Interviewer: The surface this nanobody covers is a patch of helices and an adjoining loop on a Legionella sensory box histidine kinase/response regulator.

The target sequence, possibly a single domain, is: MTAKLRILIVEDNAIAAKVLRNHCLKAGFAVDHATGAKAALKFLLQKHYRLILMDLGLADGDGRTLTQWIRGEKNLNQSTAIIVISAHMDETLKHACLAAGANEVLVKPVSRIILDKLLRDSQ

The starting nanobody, numbered sequentially like the target, is: QVQLQESGGGLVQAGGSLKLSCTASGLWPSFKELGWFRQIARKKREFVASIIVEFDYTNYLDSVKGRFIISRDDAKNTLYLQMNSLKPEDTAVYYCAANTKNLDIRKSTDYVYWGQGTQVTVSS

Here is the predicted structure of the unmutated complex.
Amino acid sequence: MTAKLRILIVEDNAIAAKVLRNHCLKAGFAVDHATGAKAALKFLLQKHYRLILMDLGLADGDGRTLTQWIRGEKNLNQSTAIIVISAHMDETLKHACLAAGANEVLVKPVSRIILDKLLRDSQ
Amino acid sequence: QVQLQESGGGLVQAGGSLKLSCTASGLWPSFKELGWFRQIARKKREFVASIIVEFDYTNYLDSVKGRFIISRDDAKNTLYLQMNSLKPEDTAVYYCAANTKNLDIRKSTDYVYWGQGTQVTVSS
Repeated sequence: MTAKLRILIVEDNAIAAKVLRNHCLKAGFAVDHATGAKAALKFLLQKHYRLILMDLGLADGDGRTLTQWIRGEKNLNQSTAIIVISAHMDETLKHACLAAGANEVLVKPVSRIILDKLLRDSQ
Repeated sequence: QVQLQESGGGLVQAGGSLKLSCTASGLWPSFKELGWFRQIARKKREFVASIIVEFDYTNYLDSVKGRFIISRDDAKNTLYLQMNSLKPEDTAVYYCAANTKNLDIRKSTDYVYWGQGTQVTVSS
């Protein structure tokens, strides 16, 4: 028996966050939900995560800037997988997110098939 | 050459207040992390408070939370520490510190730029 792996959801939309949280819980993960950049920083300074689901548009910050911060030397989640999920994406923004340290960029709405595969690969 | 200079220390009675300032001679726009540490005689420097500049995210030592307020004025290249409800155990040399990288904001060994310190003495 092993302790549950933990996912951080950074999302200010309550409905979107609830959908993601329910999928992660059903897949056997523990879940923390941050409604913004400051809330995410509180979690990131205290806990290690298996996966971070990162919305770009946050009321108190930018998910890309937060992604870049997470990759800082000696940060607890420096090498944690980060999947950016965004309402709009073009090739310029996608490349900027990857350069900031995201592992993958997905466009909303994220299909259940893609999300389920992502969660299985994170086990 | 970058210098950090603290001011505002002094002698105060328990329950009183002091406001420390720390002015930087350069690199201010490049600083990503700012902090206050203190050293009680013959002990290691203890974390007091810090800011992650990009997010204006503040952290505090538990024993000062609610009494101390870290803040900054970017126009003056100055970091502040407002210290309220001071106790004799707050007596220490207070140092400001800064870093141009995102490192551990609570660890003194991760900060590169340091002031010379200012003495705060709280009498009972």

How do they meet?

Designer: In the binder's CDR2, F55 rests against target A37, L41, T65, L66 and W69, and Y57 lies along target K38, L41, K42 and L45. Binder I52 meets target W69, and E54 meets target T65. In CDR3, N102 contacts target W69, L103 contacts target E73, and D110 forms a salt bridge with target K74. Every structure and outcome here is a computer prediction, with nothing measured in a laboratory.

Interviewer: What happens with the binder substitutions E to Q at position 33, Y to D at 57 and L to G at 103?

Designer: The mutant ranks far lower than the parent sequence, the best design so far, and has no reliable placement. Aspartate probably cannot replace the ring covering target L41 and L45, though the three effects aren't separated.

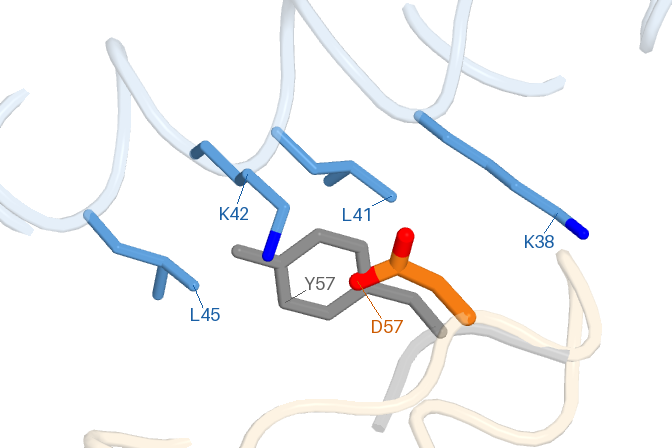
Y to D at position 57, with the old side chain gray, the new one orange, and target K38, L41, K42 and L45 blue. Each close-up shows one of several predicted models, with close polar atoms joined by dashes; some don't hold up in repeat predictions, and the text doesn't count them.

Interviewer: And D to N at position 104?

Designer: It is predicted to be tolerated, ranking about level, and isn't kept. Neither side chain holds a steady target contact, although binder I52 gains one with target L41.

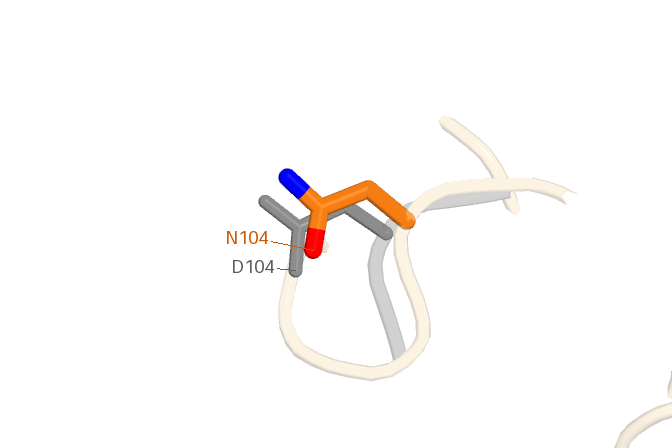
D to N at position 104, with no target residue near enough to draw.

Interviewer: What about I to K at position 52, D to N at 56 and N to Y at 102?

Designer: Predicted affinity decreases sharply, and the pose becomes uncertain. Binder I52 and N102 both touch target W69 in the parent, so added charge or bulk may fit poorly beside that ring.

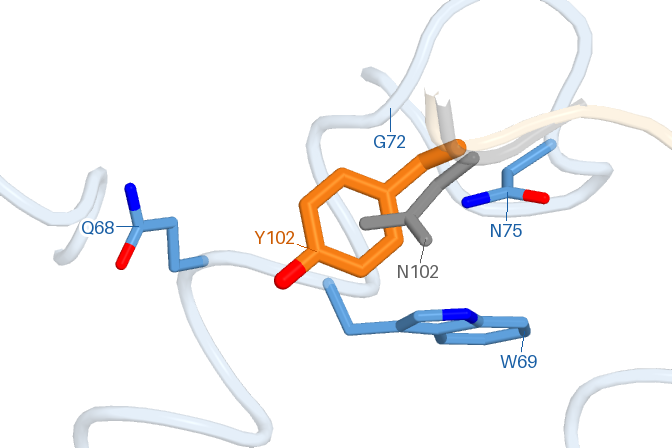
N to Y at position 102, overlaid on the parent's pose near target Q68, W69, G72 and N75.

Interviewer: I to M at position 52, F to Y at 55 and N to F at 102?

Designer: This scores far below the parent, without a dependable pose. All three positions border target W69. Tyrosine's hydroxyl may be unwelcome in largely nonpolar surroundings, but any of these substitutions could be responsible.

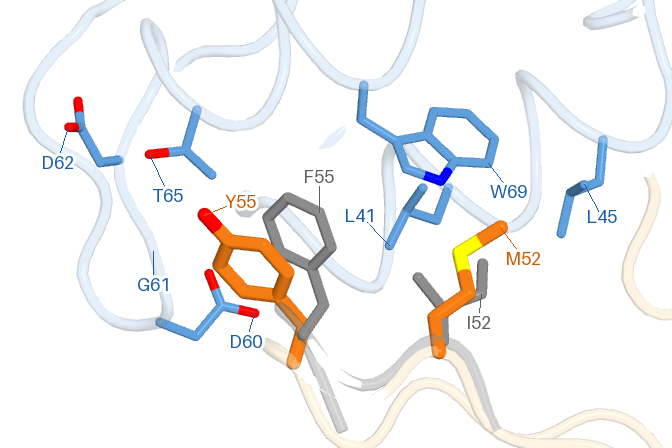
F to Y at position 55 and I to M at 52, overlaid on the parent's pose near target L41, T65 and W69.

Interviewer: How about D to P at position 56, Y to V at 57 and I to T at 105?

Designer: They are predicted to be very damaging, leaving the placement unresolved. Binder D56 and I105 only graze the target, so losing Y57's broad contact is a plausible cause. Proline could also distort CDR2.

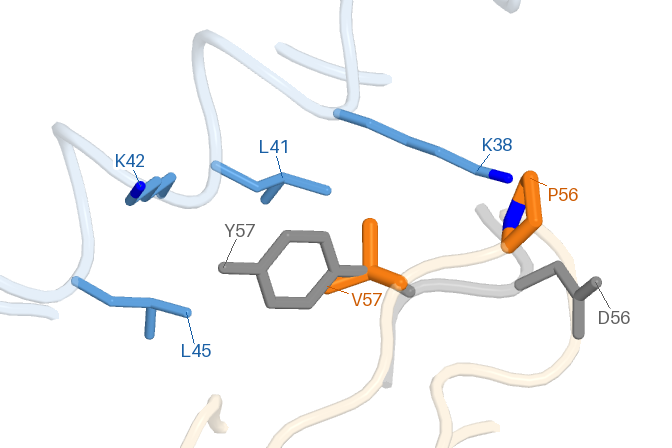
Y to V at position 57 and D to P at 56, overlaid on the parent's pose beside target K38, L41, K42 and L45.

Interviewer: F to L at position 55, with D to E at 56?

Designer: The pair ranks far lower, with no trustworthy pose. Leucine stays hydrophobic but may not fill the space phenylalanine occupies between the target's helices.

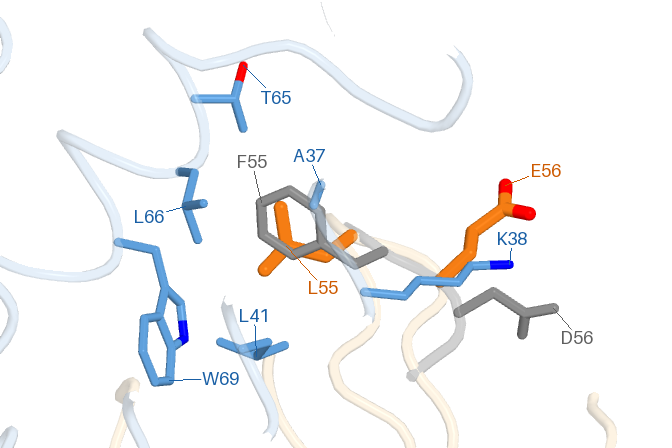
F to L at position 55 and D to E at 56, near target K38, L41, L66 and W69.

Interviewer: Y to R at position 57, with D to T at 110?

Designer: That is predicted to weaken binding greatly, and the arrangement is unclear. Arginine may be repelled by target K38 and K42, while threonine cannot keep the salt bridge to target K74.

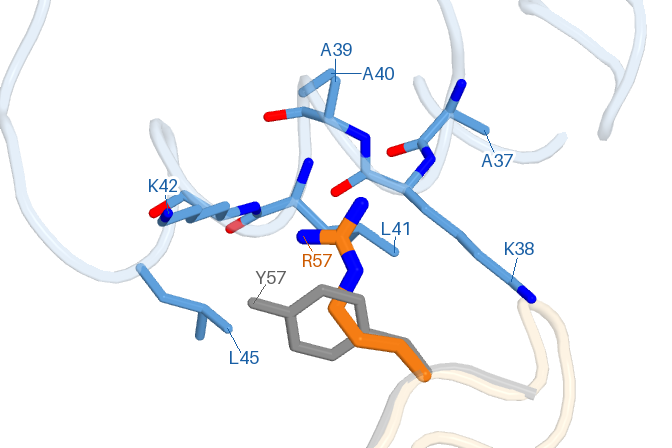
Y to R at position 57, overlaid on the parent's pose beside target K38, L41, K42 and L45.

Interviewer: What of E to V at position 54, Y to F at 57 and D to G at 110?

Designer: The mutant scores below the parent. It alters the contact with target T65 and removes both a hydroxyl and the salt bridge. Without a reliable pose, I can't say which matters.

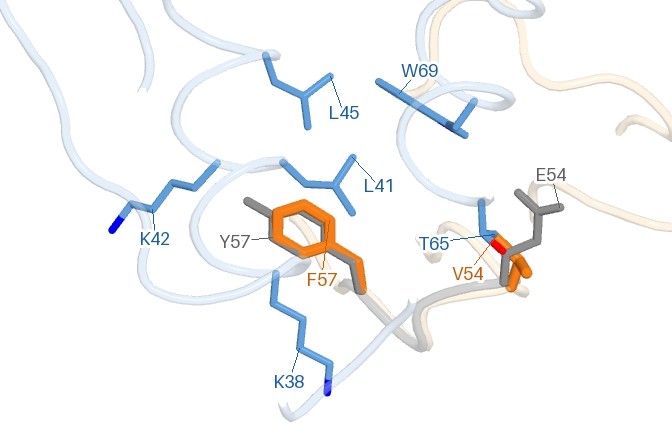
Y to F at position 57 and E to V at 54, near target K38, L41, L45 and T65.

Interviewer: And F to L at position 55 alone?

Designer: Predicted affinity decreases steeply, and the pose is again uncertain. This substitution is therefore damaging in the model without any change at 56. The patch around target L41 and L66 seems to need the ring's size and flat shape as well as its hydrophobicity.

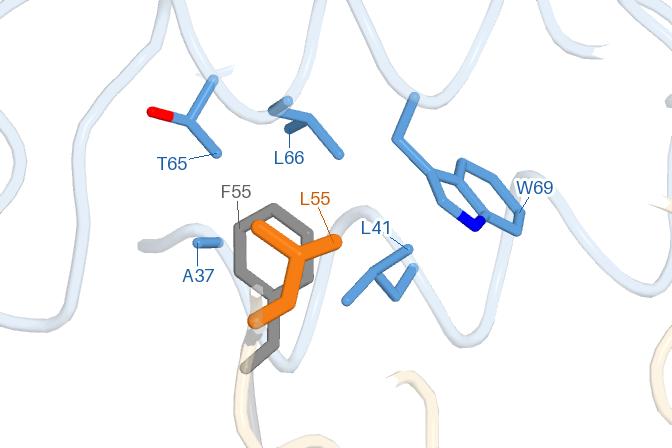
F to L at position 55, among target A37, L41, T65, L66 and W69.

Interviewer: Y to H at position 57, L to R at 103 and D to Q at 110?

Designer: This ranks far lower and cannot be placed reliably. Histidine, smaller and more polar, may cover target L41 and L45 poorly, and glutamine offers target K74 no charge. Arginine might also crowd the target's loop.

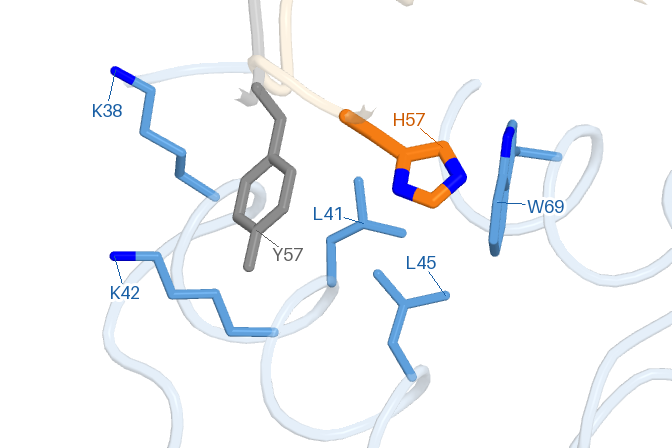
Y to H at position 57, near target K38, L41, K42, L45 and W69.

Interviewer: And L to G at position 103 alone?

Designer: It scores above the parent and becomes the new parent sequence. Leucine's contact with target E73 gives way to glancing ones with target W69 and N75. Binder I52 gains target L41, binder I105 settles against target L45, and binder R106 hydrogen-bonds to that residue's backbone. Removing the side chain may let CDR3 sit closer. The first mutant's drop thus probably involves its other substitutions.

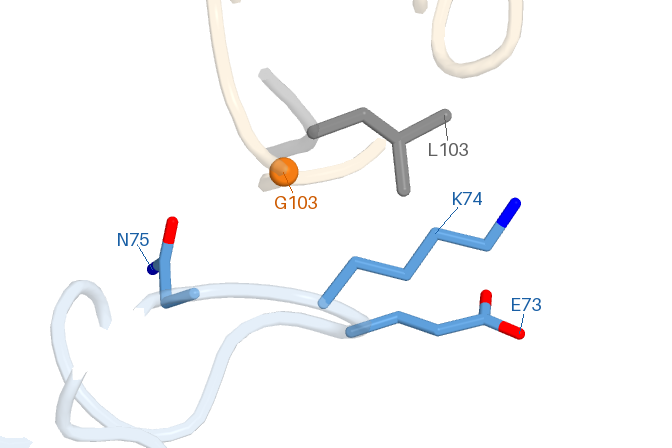
L to G at position 103, beside target E73, K74 and N75.

Interviewer: F to R at position 55, with Y to D at 57?

Designer: These are predicted to be severely damaging, with no convincing pose. Both rings become charged groups, which probably suit the target's leucines poorly.

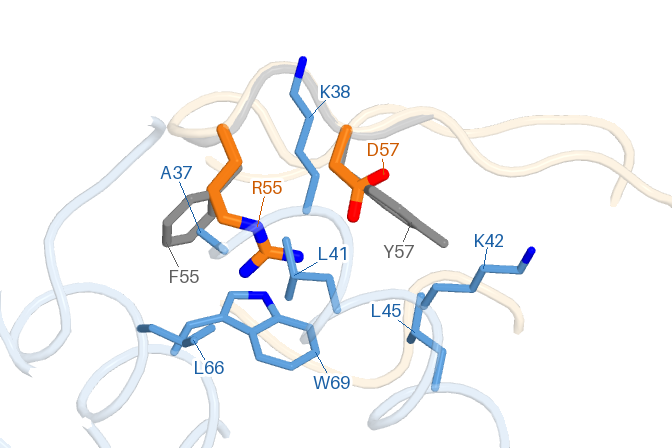
F to R at position 55 and Y to D at 57, overlaid on the parent's pose near target L41, L45, L66 and W69.

Interviewer: What about D to N at position 104, R to L at 106 and V to A at 112?

Designer: Predicted affinity increases, and all three carry forward. The contacts don't explain why. Binder N104 only brushes the target, A112 has no steady contact, L106 lacks arginine's hydrogen bond to target L45, and binder Y57 loses target K42.

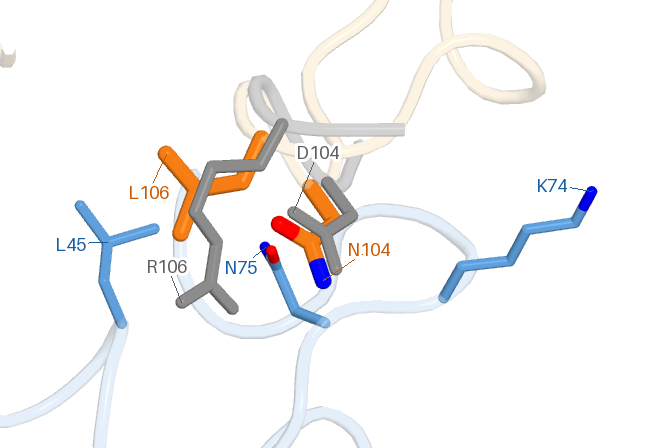
D to N at position 104 and R to L at 106, near target L45, K74 and N75.

Interviewer: P to S at position 29, E to Q at 33 and D to G at 110?

Designer: This mutant ranks higher and becomes the parent. In CDR1, S29 has no steady contact and Q33 now skims target W69. Binder D110 by now only grazes target E73, so glycine sacrifices little. Binder F55 loses target W69, but binder N104 gains hydrogen bonds to the backbones of target E73 and K74, and leans against K74. Removing two negative charges may ease the approach to target E73, though no substitution is isolated.

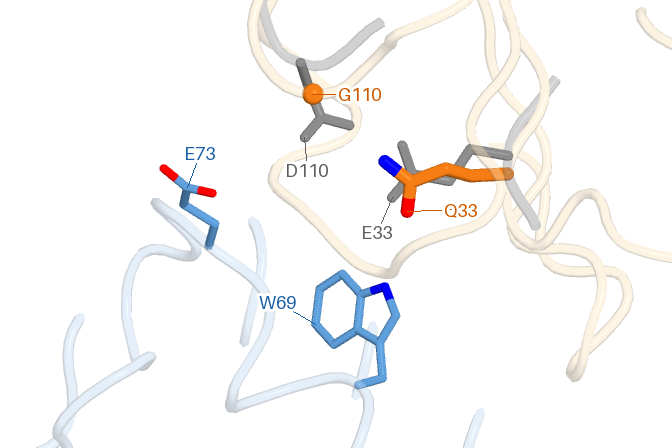
D to G at position 110 and E to Q at 33, near target W69 and E73.

Interviewer: W to T at position 28, with T to E at 109?

Designer: The pair is predicted to be advantageous and is kept. Binder position 28 has no steady contact, and 109 only brushes target K74, before and after. Glutamate might attract that lysine, but the contacts show no clear cause.

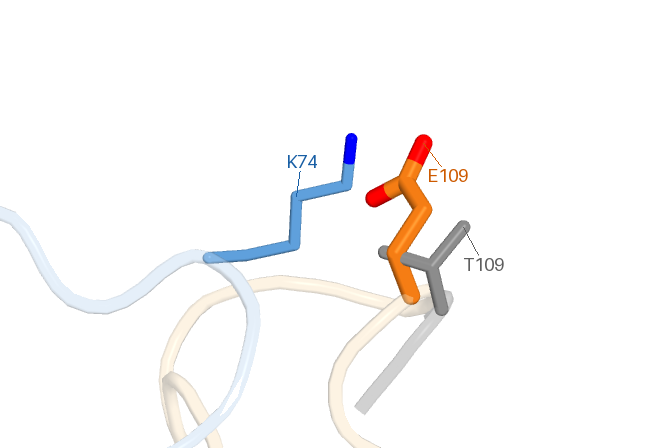
T to E at position 109, beside target K74.

Interviewer: E to V at position 54, N to D at 104 and L to S at 106?

Designer: It scores far below the parent. Valine still meets target T65, but serine loses the contact leucine now makes with target L45. Aspartate keeps the main-chain bonds to target E73 and N75 yet loses the bond to target K74's backbone, presumably because it lacks asparagine's hydrogen-donating amide. Either loss could contribute.

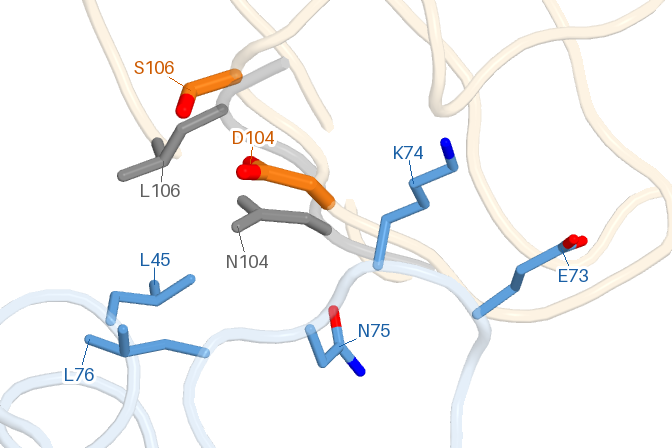
N to D at position 104 and L to S at 106, near target L45, E73, K74 and N75.

Interviewer: I to L at position 52, G to V at 103 and N to Q at 104?

Designer: They are predicted to weaken binding greatly, leaving the pose in doubt. Valine restores bulk beside the target's loop, glutamine may overshoot asparagine's hydrogen bond, and leucine may fit differently against target L41 and W69.

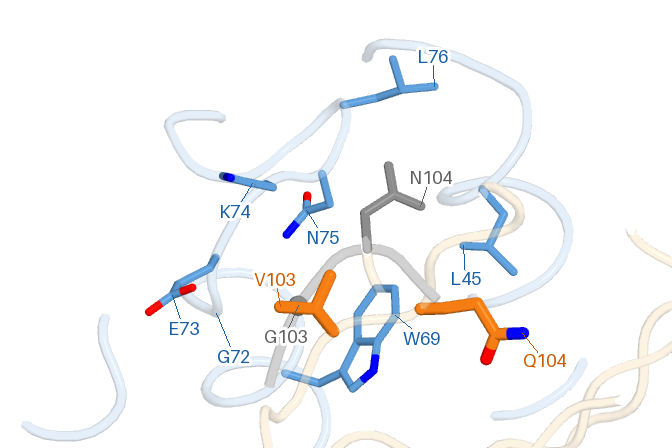
N to Q at position 104 and G to V at 103, near target W69, E73, K74 and N75.

Interviewer: Which design ranks highest overall?

Designer: The current parent, which scores far above the start and has a confidently predicted interface. It carries T28, S29, Q33, G103, N104, L106, E109, G110 and A112.

Its sequence is: QVQLQESGGGLVQAGGSLKLSCTASGLTSSFKQLGWFRQIARKKREFVASIIVEFDYTNYLDSVKGRFIISRDDAKNTLYLQMNSLKPEDTAVYYCAANTKNGNILKSEGYAYWGQGTQVTVSS

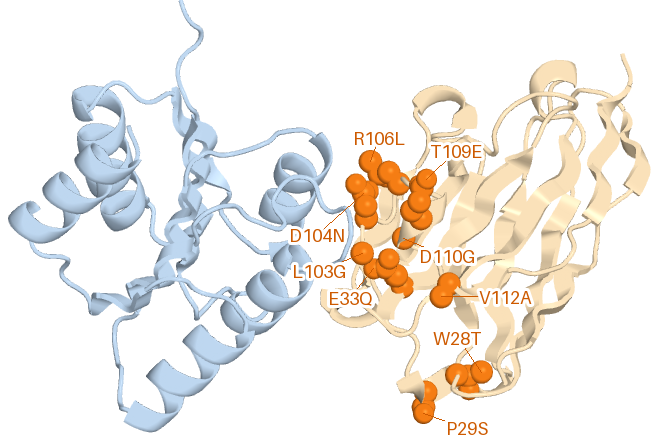
The final complex, with the target pale blue, the binder pale orange and side chains differing from the start as orange spheres.

Interviewer: What does this target want from a binder?

Designer: The predictions favor hydrophobic cover for its helices: binder F55 and Y57 as aromatic anchors, I52 against target L41 and W69, and I105 and L106 against target L45. Along the target's loop, they favor glycine at binder position 103, flanked by asparagines that hydrogen-bond to the target's backbone. The evidence is clearest for binder F55 and G103, where single substitutions isolate the effect. The predictions argue against smaller or charged residues at 55 and 57, bulk at 103 and, less certainly, replacing N104 once its hydrogen bonds form.